User: The target is the LexA repressor.

Target sequence: MTLQLTHRQSHVLAFVRQRLEQDGQAPTLEEIGIALGIAQVSAVRKHLRALEAKGRLLIEPHRARGIQLVRESDPMDADTMELPLIGRIAAGEPIFSEARIERMLRVSRWLFRLSPDYLVRVVGDSMRDEGILDGDLVGVHATPVARHGQIVAARIDGDRFTIKRLHWQGEVIRLLPNSPGFHPIDPDPSEDFAIEGLFAGLLRGG

Starting binder: NSKKYEGYPPNAQRALLIIELIIDNMPKEQAIEFLKKKIAEVEELIKTADEEDKPDYKILLRELKKMLKKLQ

Expert: All structures and binding outcomes here are computed predictions, not measurements.

User: What does N11W do?

Expert: It makes the design less likely to bind, by the model. Binder Asn11, in helix 1, hydrogen-bonds to the backbone of target Pro144 and Ile195. With tryptophan, no reliable pose emerges, perhaps because the bulky ring cannot fit there. The starting design remains the parent.

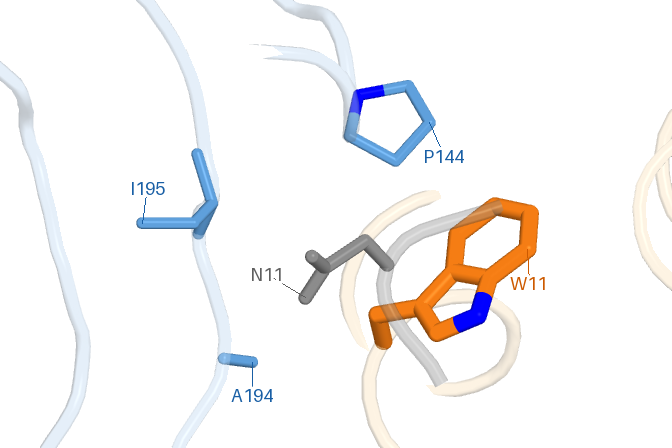
N11W near target Pro144, Ala194 and Ile195, with the old side chain gray, the new one orange and target residues blue. Each close-up shows one of several predicted models, with close polar atoms joined by dashes; the description keeps to bonds found in a majority of the models.

User: And E41N?

Expert: The model rates this candidate more likely to bind. Binder Glu41, in helix 2, hydrogen-bonds to target His141 but sits near the negative Asp117. Asparagine only grazes His141, so relief of charge repulsion plausibly outweighs the lost bond. Binder Met26 also gains contact with target Ile101 and Met104. This becomes the parent.

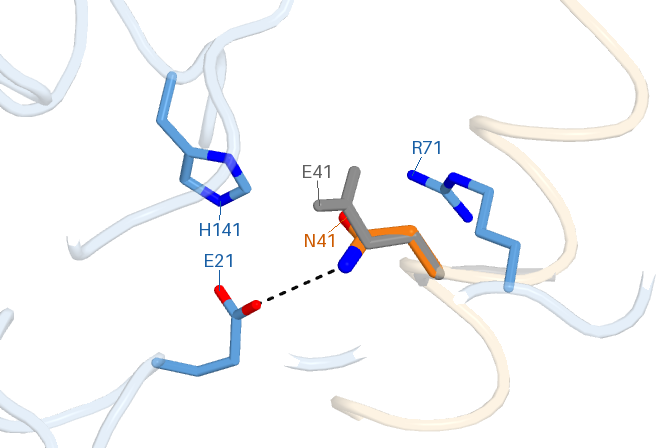
E41N near target Glu21, Arg71 and His141, with the old binder overlaid on the new pose.

User: What about R14N?

Expert: Predicted binding is about as likely as before, so the parent stays. Binder Arg14 forms a salt bridge with target Glu196 but lies near the positive Arg155. Asparagine keeps contact with target Ala194 while giving up both attraction and repulsion, which may cancel out.

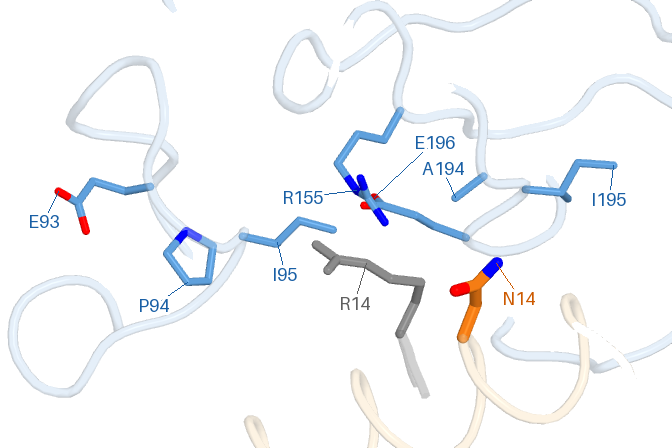
R14N near target Arg155, Ala194 and Glu196.

User: How does Y57I fare?

Expert: Binding becomes less likely in the model. Binder Tyr57, in helix 3, rests against target Pro144 and Val145, whereas isoleucine reaches only Val145. The pose shifts, and binder Ala15 loses target Ala142 and Thr143. The broad ring seems to cover this loop better, and it stays.

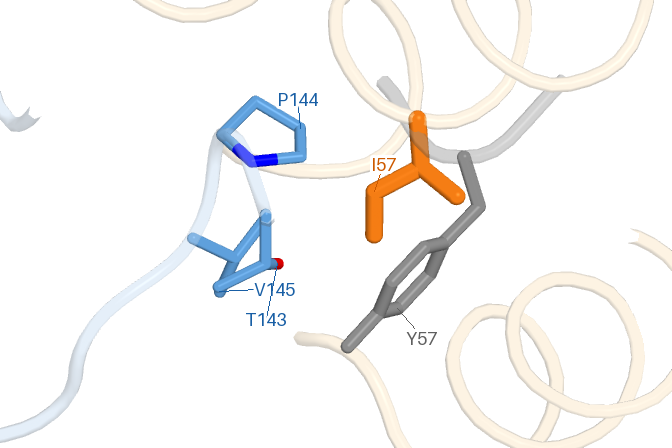
Y57I beside target Thr143, Pro144 and Val145.

User: What happens with R14K?

Expert: This candidate is far less likely to bind, by the model, and is dropped. Lysine touches target Phe96 and Ala194 but loses the Glu196 salt bridge while remaining near Arg155. Since asparagine loses that bridge harmlessly, the likely problem is keeping the repulsion without the compensating attraction.

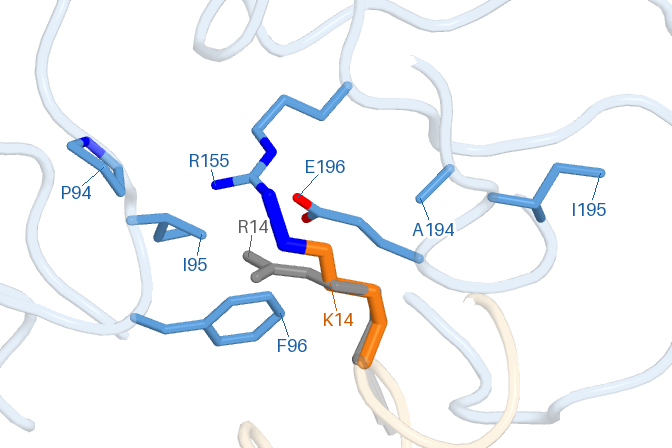
R14K among target Phe96, Arg155, Ala194 and Glu196.

User: And N11M together with I18V?

Expert: The model finds the pair far less likely to bind. In the parent, binder Asn11 hydrogen-bonds to the backbone of target Ile195, and binder Ile18 lies against target Phe96 and Tyr118. Methionine lacks asparagine's amide and valine shortens the hydrophobic reach, but the candidate has no dependable pose, and either mutation could be responsible. Neither is kept.

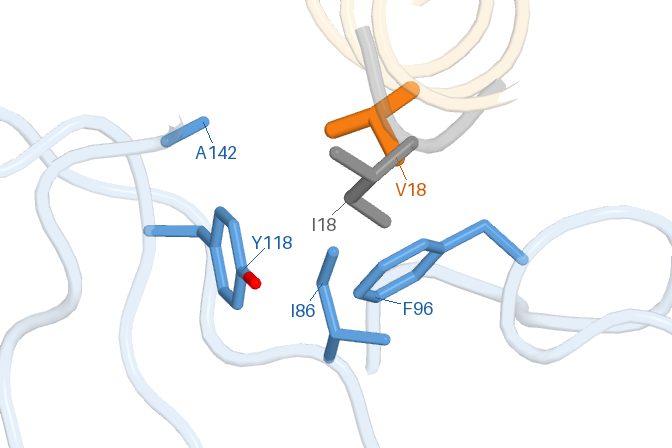
I18V near target Ile86, Phe96 and Tyr118.

User: What does E44M change?

Expert: The modelled chance of binding is essentially unchanged. Binder Glu44 has no consistent target partner. Methionine reaches target Gln18, but the pose moves and binder Arg14 loses some contact with target Glu196. The added contact brings no evident benefit, so the parent stands.

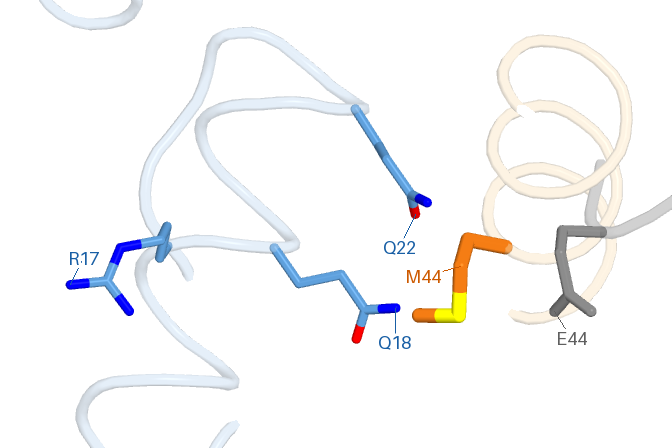
E44M beside target Arg17, Gln18 and Gln22.

User: How about F34L?

Expert: Binding is predicted to be far less likely. Binder Phe34, in helix 2, leans on target Asp117, and with leucine the binder cannot be placed with confidence. The aromatic ring may supply reach or support that leucine lacks. The parent keeps phenylalanine.

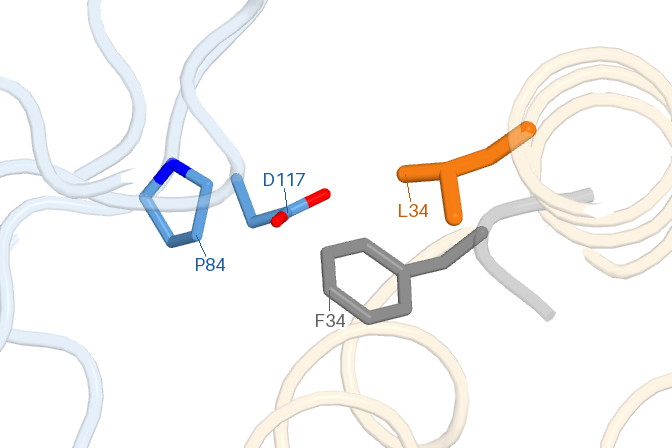
F34L near target Pro84 and Asp117.

User: What if R14K is combined with K37F?

Expert: That candidate is far less likely to bind, according to the model, and is set aside. In the parent, binder Arg14 pairs with target Glu196, while binder Lys37 only brushes target Glu82. The candidate has no trustworthy pose. R14K alone already causes a large predicted loss, so the part played by K37F is unclear.

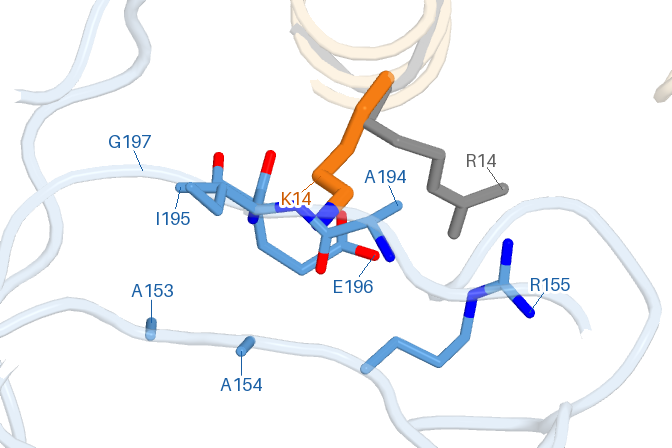
R14K near target Arg155, Ala194 and Glu196, with the candidate overlaid on the parent's pose.

User: And K37Q?

Expert: The model sees binding as roughly equally likely. Glutamine gives up the faint contact with target Glu82 and finds no steady replacement, suggesting that the charge at this position matters little. The parent is unchanged.

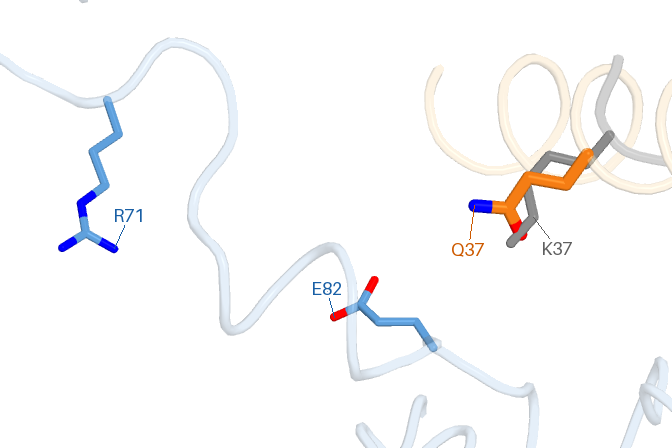
K37Q near target Arg71 and Glu82.

User: What comes of I22V?

Expert: It leaves the design far less likely to bind in the model. Binder Ile22, in helix 1, nestles against target Pro84, Ile86 and Tyr118. Valine is just one carbon smaller, yet yields no convincing pose, so this hydrophobic patch appears to need the extra reach. Isoleucine stays.

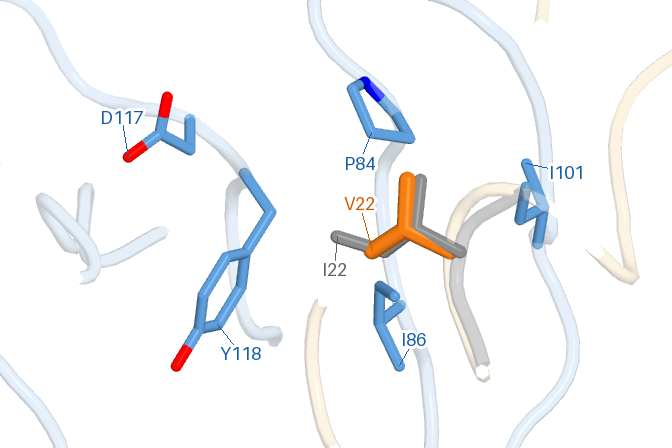
I22V near target Pro84, Ile86 and Tyr118, with the candidate overlaid on the parent's pose.

User: What about L60F?

Expert: By the model, this candidate is more likely to bind. Both side chains touch target Pro144 from helix 3, but an aromatic face often stacks well on proline, which may explain the gain. Binder Met26 and Phe34 also pick up target Pro84. The parent now carries E41N and L60F.

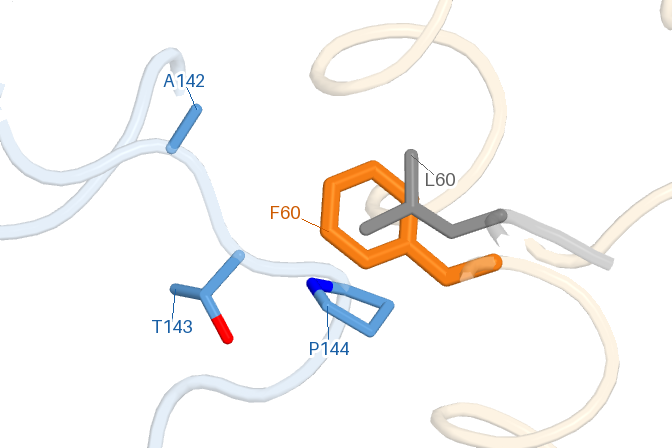
L60F beside target Ala142, Thr143 and Pro144.

User: How do R14N and K38L do together?

Expert: They make predicted binding less likely and are not kept. Binder Lys38 forms a salt bridge with target Asp117 and a hydrogen bond to the Ala142 backbone, while leucine scarcely reaches Asp117. Binder Asn14 trades arginine's bridge to target Glu196 for a bond to the Ile195 backbone. R14N alone is neutral in an earlier parent, so suspicion falls on K38L, though it is not tested separately.

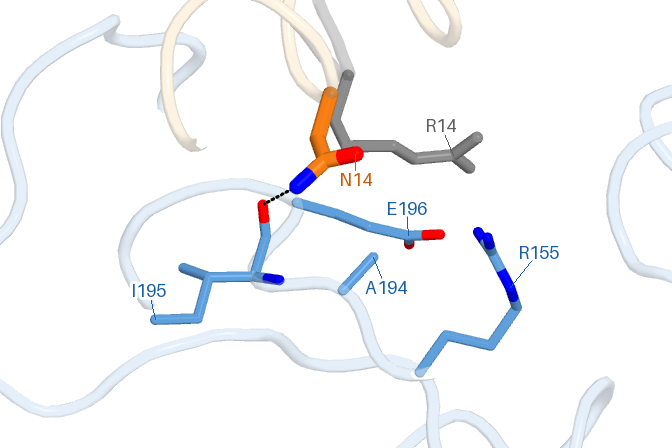
R14N near target Arg155, Ala194, Ile195 and Glu196.

User: And N25A with F34Y?

Expert: The pair is more likely to bind, the model predicts. Binder Tyr34 keeps a ring against target Asp117 and adds a hydrogen bond to it, though contact with Pro84 goes. Binder Ala25 touches target Ile101, as asparagine does. The pose shifts, bringing binder Ile18 onto target Ile86 and binder Leu21 onto target Ile101. The new hydroxyl and the smaller side chain could each help, so neither gets sole credit. Both join the parent.

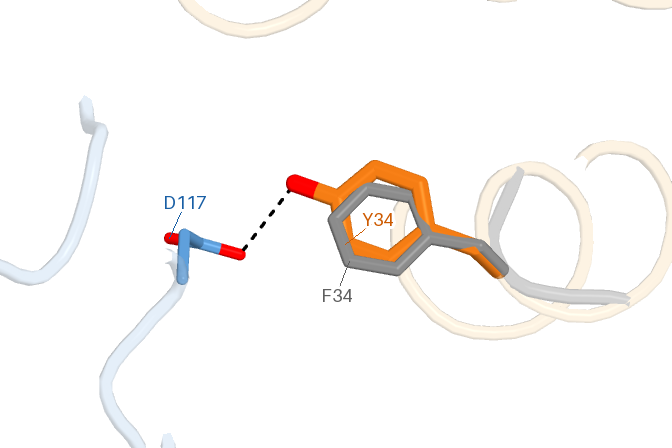
F34Y beside target Asp117, with the old binder overlaid on the new pose.

User: What does F60L do in this parent?

Expert: The model judges it less likely to bind. Leucine still meets target Pro144, but binder Tyr57 loses that proline and binder Ala15 loses target Ala142, although other contacts form. This reversal supports a preference for the aromatic ring, and Phe60 stays.

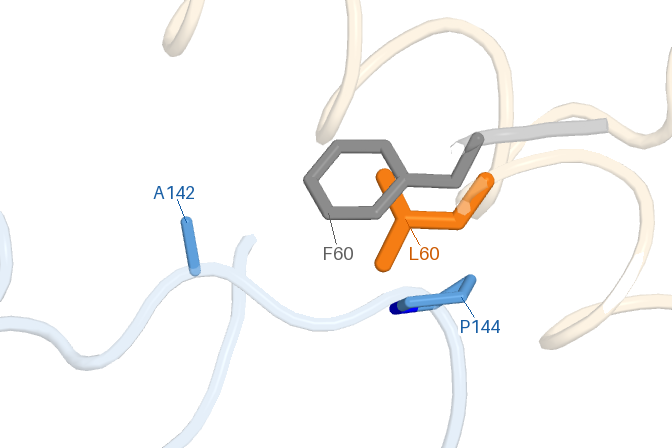
F60L beside target Ala142 and Pro144.

User: Which design comes out best overall?

Expert: The one carrying N25A, F34Y, E41N and L60F. By the model, it is far more likely to bind than the start, and its interface is predicted with confidence.

Final binder: NSKKYEGYPPNAQRALLIIELIIDAMPKEQAIEYLKKKIANVEELIKTADEEDKPDYKIFLRELKKMLKKLQ

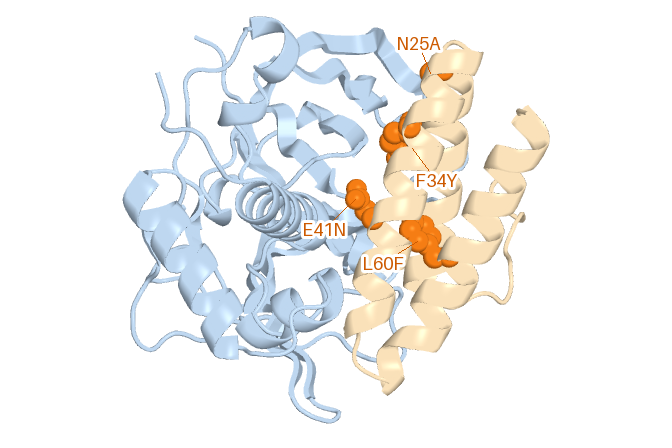
The final complex, with the target pale blue, the binder pale orange and side chains that differ from the start as orange spheres.

User: What does this target want from a binder?

Expert: The predictions favor a hydrophobic face on helix 1, with binder Ile18, Leu21 and especially Ile22 covering target Pro84, Ile86, Phe96, Ile101 and Tyr118. They also favor aromatic rings at binder positions 57 and 60 against the target's Pro144 and Val145 loop.

Around target Asp117, the preferred arrangement is binder Tyr34 for a hydrogen bond, Lys38 for a salt bridge and neutral Asn41, which in the final pose bonds to target Gln18 and Gln22. The tyrosine's benefit is seen only alongside binder Ala25.

Binder position 14 accepts arginine or asparagine, while 37 tolerates glutamine and 44 methionine. The predictions argue against bulk at 11, lysine at 14, a shorter side chain at 22, glutamate at 41, and losing the rings at 34, 57 or 60.